Interface swaps in an antibody Fv modelled against a Bifidobacterium toxin

The target, a Bifidobacterium toxin or one domain of it: MRFENEDDEPIILPSALKHGVSESDILHAWRESRGPVDINYDRDPPTYMYVGPGVSGAVWYEIGTASRAGYDVELIVHAMKARKSYLRKEGLR

The starting antibody Fv: VH: EVQLVQSGAEVKKPGESLKISCKGSGYTFTNYWIGWVRQMPGKGLEWMGIIDPSDSLTRYSPSFQGQVTISADKSITTAYLQWSSLKASDTAMYYCARFRDDIGFDYWGQGTLVTVSS VL: DIVMTQTPLSSPVTLGQPASISCRSSQSLLLKAGLNLLSWLQQRPGQPPRLLIYDASNRYSGVPDRFSGSGAGTDFTLKISRVEAEDVGVYYCMQTRQLPLTFGGGTKVEIK

A model of the two together, with the target as the first chain:
């Protein structure tokens, strides 16, 4: 569990919403996520990829996060239905 | 060094098609969105739309939806802006710019001047 | 859509004197943790725009410290403490809080 109270909730940036995943599914998937399953060090800032279940538990999402100096919480910069390769890294398919 | 290099100026007639390009270099092209911005002569900046080159997902400003096509070819690290039928009112400078999630547009192309006259 | 309104339209200033540019958004640009998704761009004559300020107050790399941004929510200000000849151009605010991305109308800074 990545966070337990609203003060530590991640900030969902507009880039994370482009694939149409709801904010509730994004937050739940991040809270219950596993990983990181991949790290893109070539981004500025680097992006850490996780997988986690949506609110229903039926759909799994990949969640990309970044940290930045001056922010107390994670920035969510990417969200969509999880790639199969990422799920396999966590033994889920 | 990050660079966005745009195709050269175009002089066209109304009704003609056009595709202008924006080639990114010095960074991983699929890691960042590319936006297109219009500047009509003597006027301000207008956001036209944005594309994620990794999956080609594109979002348009309502003012430009159906008026232009934004696309990318990640194999040659190039984004495109395209008209099927130019109008005189399309005469403008067109910029591409690289988008970072929490900063906005950090690198800009040099611009492509499109002149459409009868 | 978030409407961005800049004032003044034109700011003639004496070389070495300060300039102040206002930007107001029709909706709050504030996110949690004090993040305001507001950027300032500079466009010198004949050049593409360049990024000056992000997150309302953070100077982008290579931007002189005479440029400063302030504000939160719906009201933002760009200040140039001592205007130099190279600062002539048009300044735009831009919001990245939501799609569609929108710009202010621009403020022309010129030496009188």
């Amino acid at each position: 569990m990545r966070f337990e109270n609203e003060d530590d909730e991640p900030i969902i940036l507009p880039s994370a919403l482009k694939h149409g995943v709801s904010e509730s599914d994004i937050l739940h998937a991040w809270r219950e996520s596993r990983g990181p399953v991949d790290i893109n060090y070539d981004r500025d800032p680097p992006t850490y990829m996780y997988v986690g279940p949506g609110v229903s538990g039926a759909v799994w999402y990949e969640i990309g996060t970044a940290s930045r100096a001056g922010y107390d919480v994670e920035l969510i910069v990417h969200a969509m239905k999880a790639r199969k390769s990422y799920l396999r890294k966590e033994g889920l398919r | 060094e990050v660079q966005l290099v745009q195709s050269g100026a175009e002089v066209k007639k109304p009704g003609e098609s056009l595709k202008i390009s924006c080639k990114g270099s010095g960074y991983t092209f699929t890691n960042y969105w590319i936006g297109w911005v219009r500047q009509m002569p003597g006027k301000g900046l207008e956001w036209m739309g944005i594309i994620d080159p990794s999956d080609s997902l594109t979002r348009y400003s309502p003012s430009f939806q159906g008026q232009v096509t934004i696309s990318a070819d990640k194999s040659i690290t190039t984004a495109y802006l395209q008209w099927s039928s130019l109008k005189a009112s399309d005469t403008a400078m067109y910029y591409c710019a690289r988008f970072r999630d929490d900063i906005g547009f950090d690198y800009w192309g040099q611009g492509t001047l499109v002149t459409v006259s009868s | 859509d978030i409407v961005m309104t800049q004032t003044p339209l034109s700011s003639p200033v004496t070389l070495g004197q300060p300039a102040s540019i206002s930007c107001r958004s029709s909706q709050s640009l504030l996110l949690k943790a004090g993040l305001n998704l507001l950027s300032w761009l500079q466009q010198r004559p004949g050049q593409p725009p360049r990024l000056l300020i992000y997150d309302a107050s953070n100077r982008y790399s290579g931007v002189p410290d005479r440029f400063s941004g302030s504000g939160a929510g719906t009201d933002f200000t760009l200040k140039i403490s001592r205007v130099e000849a190279e600062d002539v151009g048009v300044y735009y605010c831009m919001q990245t809080r939501q799609l569609p991305l929108t710009f202010g109308g621009g403020t022309k800074v010129e030496i009188k």

The starting site combines charged and polar target residues (S15, K18, H19, D42, R43, D44, R68) with a more hydrophobic patch (I11, P14, Y71). The heavy chain covers the former and the light chain the latter. Numbering is sequential along each chain. Every structure and binding outcome here comes from computation rather than experiment. Each design is compared with the baseline, the best design so far.

Design 1 combines heavy-chain N31H and D102W with light-chain L35V. The original residues respectively hydrogen-bond to target N40, D42 and R43, form a salt bridge with target R68, and rest against target Y71. Predicted binding worsens greatly. No reliable pose emerges, so the contacts cannot show which swap is responsible.

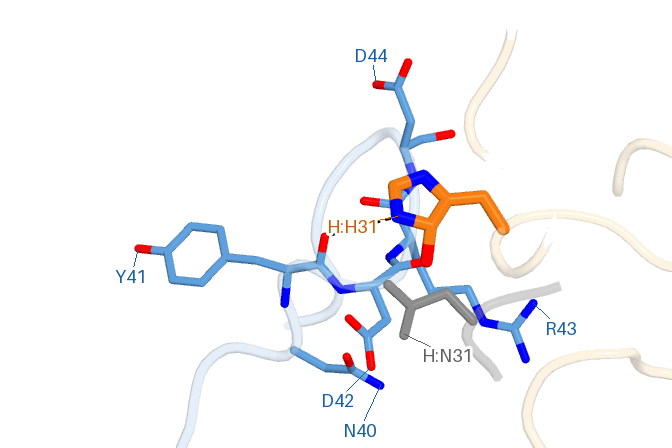
Heavy-chain N31H near target N40, D42 and R43, with the old side chain gray, the new one orange and target residues blue. Only one of the repeated predictions is pictured each time, with dashes for its possible hydrogen bonds; only those that persist from model to model count as bonds in the text.

Design 2 makes heavy-chain R100K, D101W and D102R, replacing a hydrogen bond to the target D44 backbone and salt bridges to target R43 and R68. Incorporating them is expected to leave affinity about the same, and they are not kept. The antibody docks differently, with heavy-chain W101 against target P36, D38 and I39, so the result says little about tolerance at the original site.

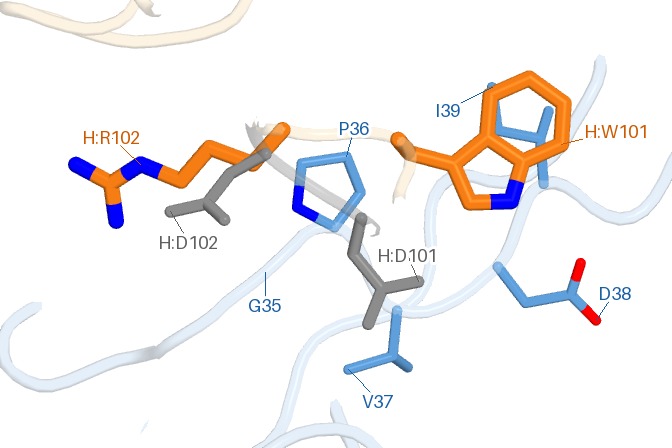
Heavy-chain D101W and D102R near target G35 to I39, with the old binder laid onto the new pose.

Design 3 makes heavy-chain D101F alone. The aspartate pairs with target R43, hydrogen-bonds to target S15 and touches target V77. The model suggests much looser binding than the baseline. The complex cannot be placed reliably, but losing the carboxylate is a plausible cause.

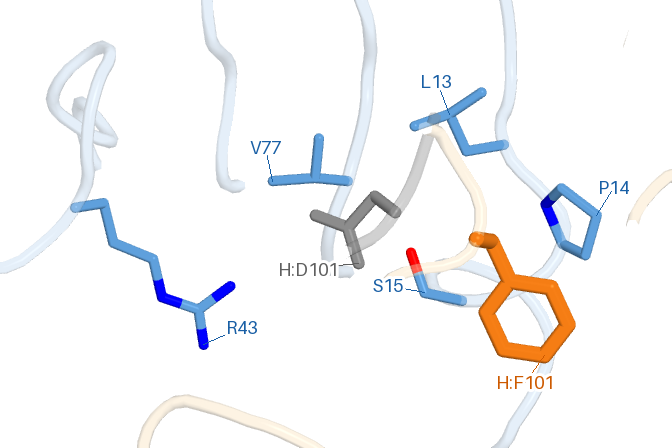
Heavy-chain D101F near target S15, R43 and V77.

Design 4 pairs heavy-chain L57V, where leucine touches target K18 and H19, with light-chain L101H, where it has no stable contact. Together they improve predicted binding and enter the baseline. The valine retains target K18, the histidine finds no lasting partner, and light-chain L31 and A33 gain packing against target L13 and I11. A subtle resettling may explain the gain, though neither swap is isolated.

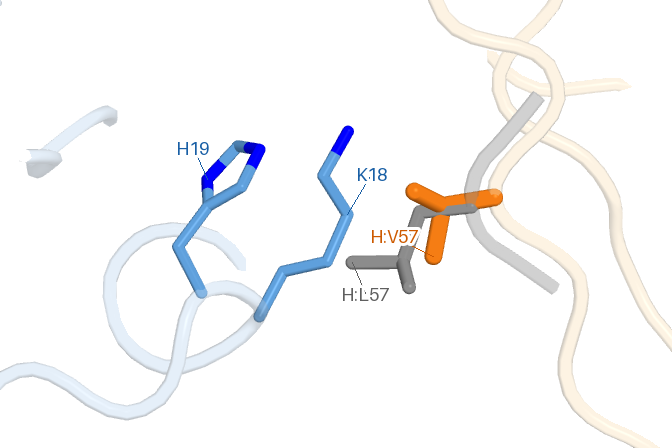
Heavy-chain L57V near target K18 and H19.

Design 5 combines heavy-chain N31R with light-chain K32S and R97L. The asparagine bonds to target N40 and R43, the lysine pairs with target E9, and the arginine grazes target P14. The set is predicted to be highly detrimental. Heavy-chain R31 merely rests against target D42, the E9 salt bridge disappears, and heavy-chain Y32 and R100 lose their bonds to target D44. These polar losses probably add up.

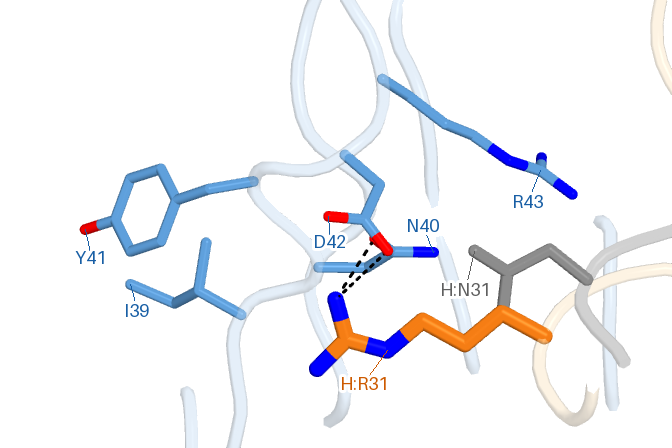
Heavy-chain N31R near target N40, D42 and R43.

Design 6 makes heavy-chain D102L, replacing a salt-bridge partner of target R68. Modelled binding worsens. Leucine lies against target L13 and R68, but that packing apparently cannot replace a polar interaction.

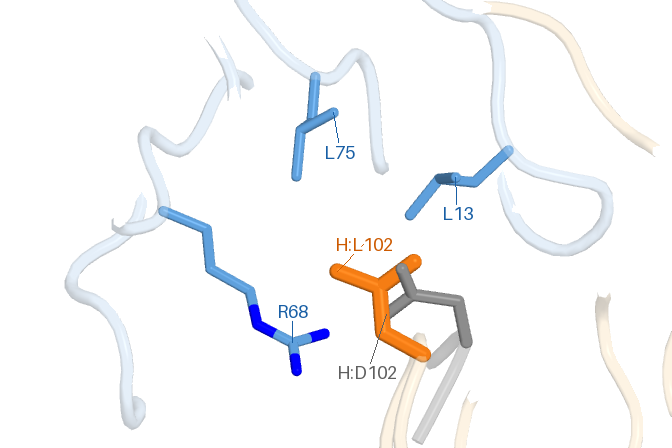
Heavy-chain D102L near target L13, R68 and L75.

Design 7 combines heavy-chain F99D with light-chain L35I and Y54R. The phenylalanine has no consistent contact, the leucine touches target Y71, and the tyrosine brushes target R68. Incorporating them is expected to boost affinity, and all three join the baseline. Heavy-chain D99 takes over the salt bridge to target K18 from heavy-chain D52. Light-chain I35 reaches target L75 as well as Y71, and light-chain R54 bonds to the target A69 backbone despite the like charge of nearby target R68. Any of these could contribute.

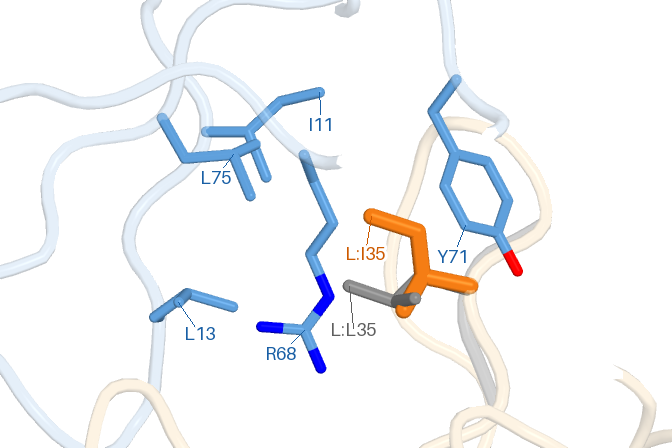
Light-chain L35I near target Y71 and L75.

Design 8 makes heavy-chain D102W. In this baseline the aspartate touches target P14, hydrogen-bonds to target S15 and pairs with target K18. The modelled complex suggests looser binding. Tryptophan keeps the packing without the polar bonds, and heavy-chain D99 loses its salt bridge, so a bulky ring seems to disturb this network.

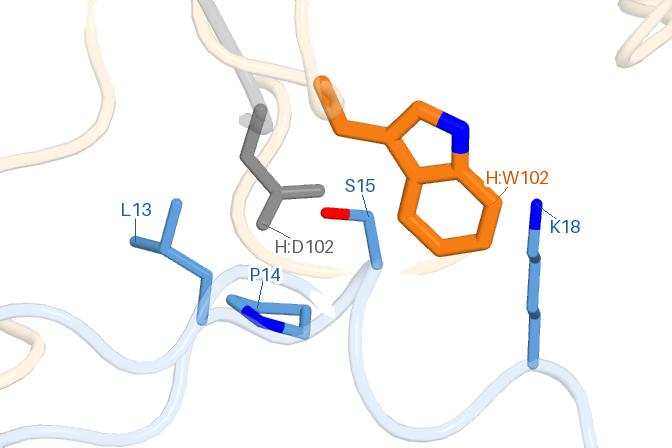
Heavy-chain D102W near target P14, S15 and K18.

Design 9 makes light-chain H101Y, where histidine only skims target K18. The swap has little effect on predicted binding and is not kept. Tyrosine hydrogen-bonds to that lysine, but light-chain L31 loses contact with target L13, perhaps offsetting the gain.

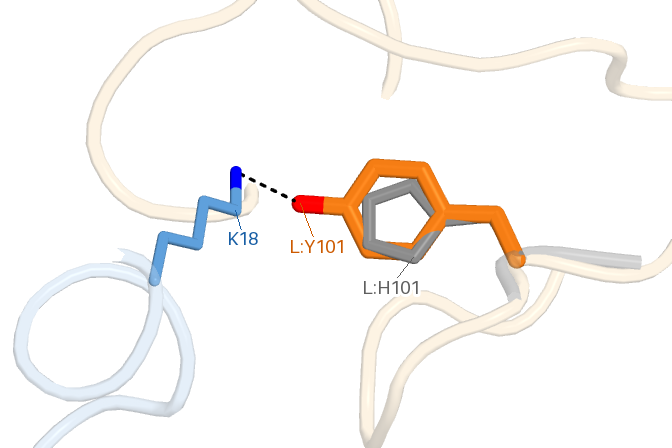
Light-chain H101Y near target K18.

Design 10 combines heavy-chain T30S and D101R with light-chain K32N. The threonine has no regular partner, the aspartate contacts target V77 and R68, and the lysine touches target I11. The set is predicted to be detrimental. Contacts at the serine and asparagine are unchanged. Heavy-chain R101 gains hydrogen bonds to target P45 and T47 but sits beside target R43, making charge repulsion a likely contributor.

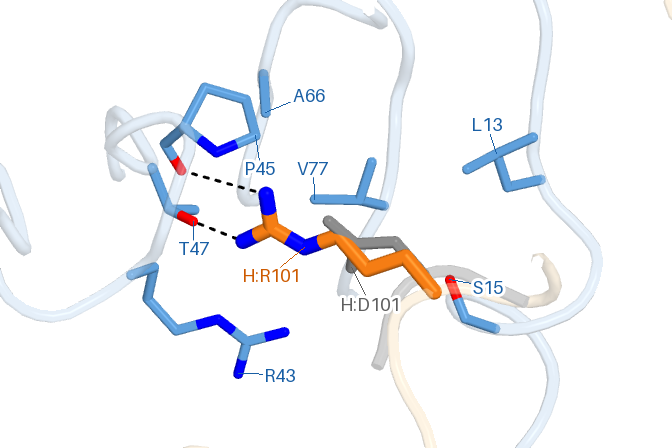
Heavy-chain D101R near target R43, P45 and T47.

Design 11 makes heavy-chain D102S, again replacing the aspartate that contacts target P14, S15 and K18. Predicted binding improves, and the swap enters the baseline. Serine keeps a bond to the target S15 backbone, touches target L13 and bonds through its own backbone to target R68, which heavy-chain I103 now also contacts. A small polar residue probably lets the loop settle while preserving hydrogen bonding that leucine and tryptophan do not supply.

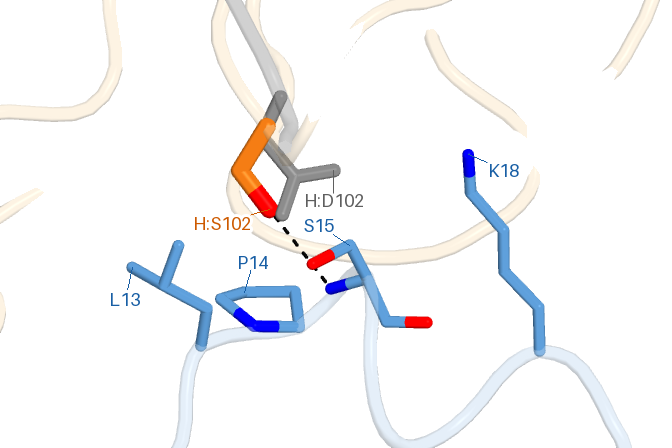
Heavy-chain D102S near target L13, P14, S15 and K18.

Design 12 makes heavy-chain Y32W, D101L and S102H. The outgoing residues respectively bond to the target D44 backbone, pair with target R43, and bond to target S15 and R68. Incorporating them is expected to reduce affinity sharply. The pose shifts and none of the new residues holds a contact, plausibly because several polar anchors vanish at once.

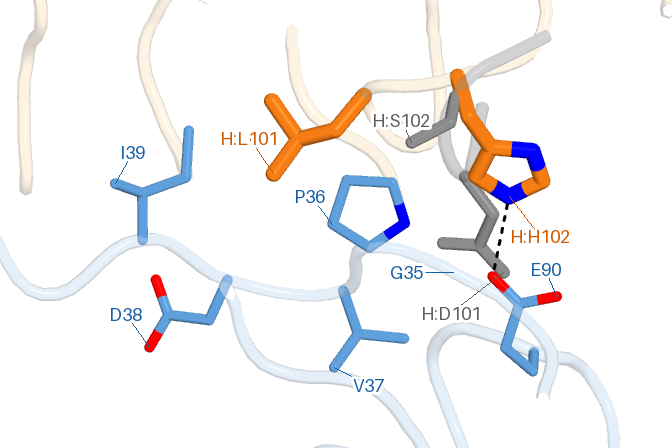
Heavy-chain D101L and S102H near target G35 to I39, with the old binder laid onto the new pose.

Design 13 makes heavy-chain D101N. The aspartate pairs with target R43, touches target V77 and bonds through its backbone to target R68. The modelled complex suggests far looser binding. Asparagine keeps the latter two contacts but loses the salt bridge, and heavy-chain Y32 releases target D44. Because the side chains are nearly the same size, this points to the negative charge as the important feature.

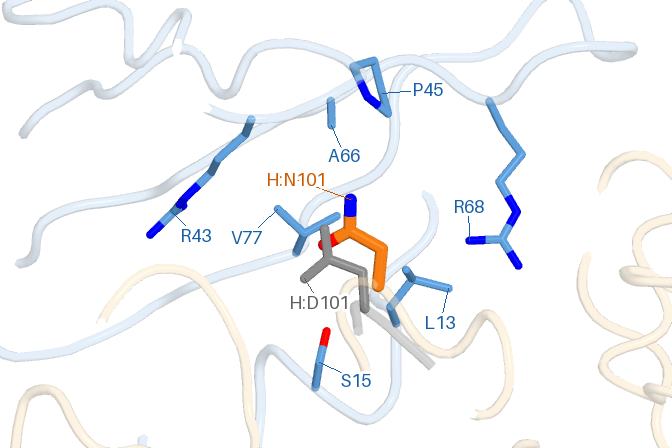
Heavy-chain D101N near target R43, R68 and V77.

Design 14 makes heavy-chain N31H alone, replacing a hydrogen-bond partner of target N40 and R43. The swap leaves predicted binding essentially unchanged and is not kept. Histidine retains the backbone bond to target R43 and adds one to target D42, while heavy-chain Y32 loses its bond to target D44. This apparently even trade hints that the other swaps mattered more in design 1, although the baseline differs.

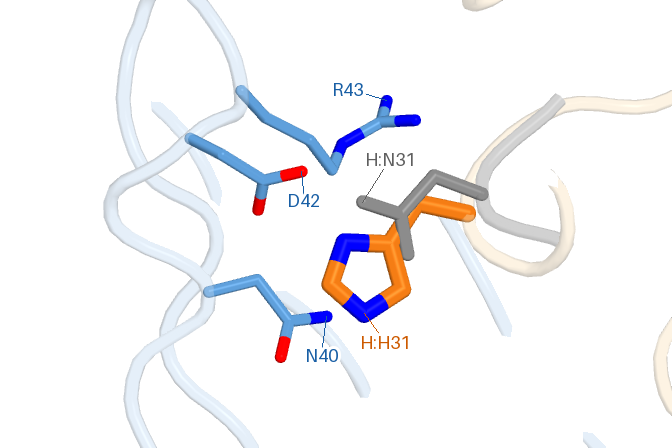
Heavy-chain N31H near target N40, D42 and R43.

Design 15 makes heavy-chain D101R and S102D, replacing the salt-bridge partner of target R43 and the serine beside target L13 and S15. The pair is predicted to be detrimental. Arginine again brings a positive charge close to target R43, though its bonds to target P45 and T47 may soften the cost. Heavy-chain I103 loses target R68, and undoing the serine swap probably contributes too.

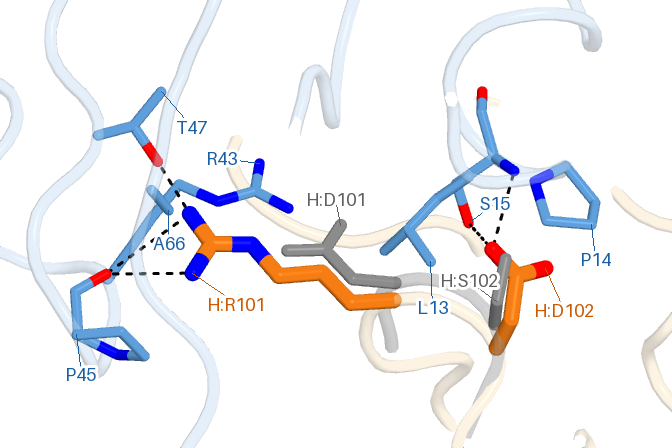
Heavy-chain D101R and S102D near target S15, R43, P45 and T47.

Design 16 makes heavy-chain T28H, Y32H and W33Y. The original residues respectively bond to target D42, bond to the target D44 backbone, and lie against target K18 and H19. Predicted binding worsens greatly. Heavy-chain H28 and Y33 keep their partners, but heavy-chain H32 has none, and heavy-chain S102 and I103 lose contacts with target R68. The shorter ring at position 32 may be at fault, although it is not tested alone.

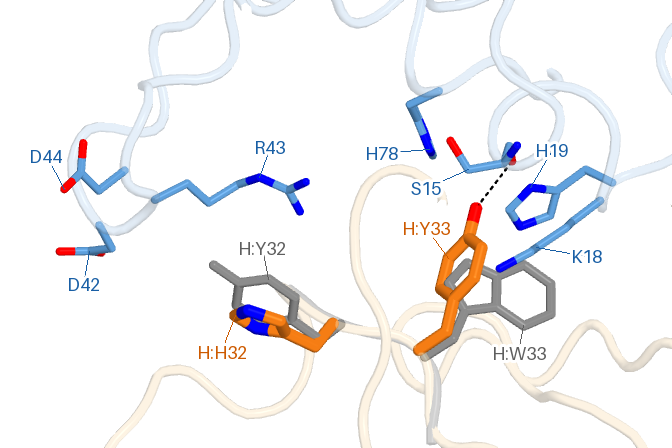
Heavy-chain W33Y and Y32H near target S15, K18, H19 and D44.

The best overall is design 11, predicted to bind far better than the start, with a confidently modelled interface. It carries heavy-chain L57V, F99D and D102S and light-chain L35I, Y54R and L101H.

Its sequence: VH: EVQLVQSGAEVKKPGESLKISCKGSGYTFTNYWIGWVRQMPGKGLEWMGIIDPSDSVTRYSPSFQGQVTISADKSITTAYLQWSSLKASDTAMYYCARDRDSIGFDYWGQGTLVTVSS VL: DIVMTQTPLSSPVTLGQPASISCRSSQSLLLKAGINLLSWLQQRPGQPPRLLIRDASNRYSGVPDRFSGSGAGTDFTLKISRVEAEDVGVYYCMQTRQLPHTFGGGTKVEIK

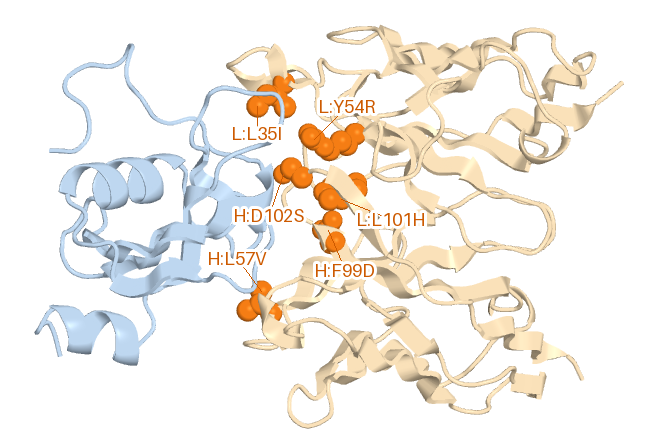
The final complex, with the target pale blue, the binder pale orange and side chains that differ from the start as orange spheres.

The predictions favor an interface centered on the third heavy-chain binding loop. The clearest preferences are a negative charge at heavy-chain 101, facing target R43, and a small polar residue at heavy-chain 102, beside target L13 and S15. An acid at heavy-chain 99 for target K18, a branched hydrophobe at light-chain 35 for target Y71 and L75, and a hydrogen-bond donor at light-chain 54 are supported only as a group, as are heavy-chain V57 and light-chain H101. Heavy-chain Y32 and W33 appear worth retaining for target D44, K18 and H19, while heavy-chain 31 accepts asparagine or histidine. In this pose, the predictions disfavor neutral or positive residues at heavy-chain 101, large hydrophobes at heavy-chain 102, and combinations that strip hydrogen bonds from target N40 to D44.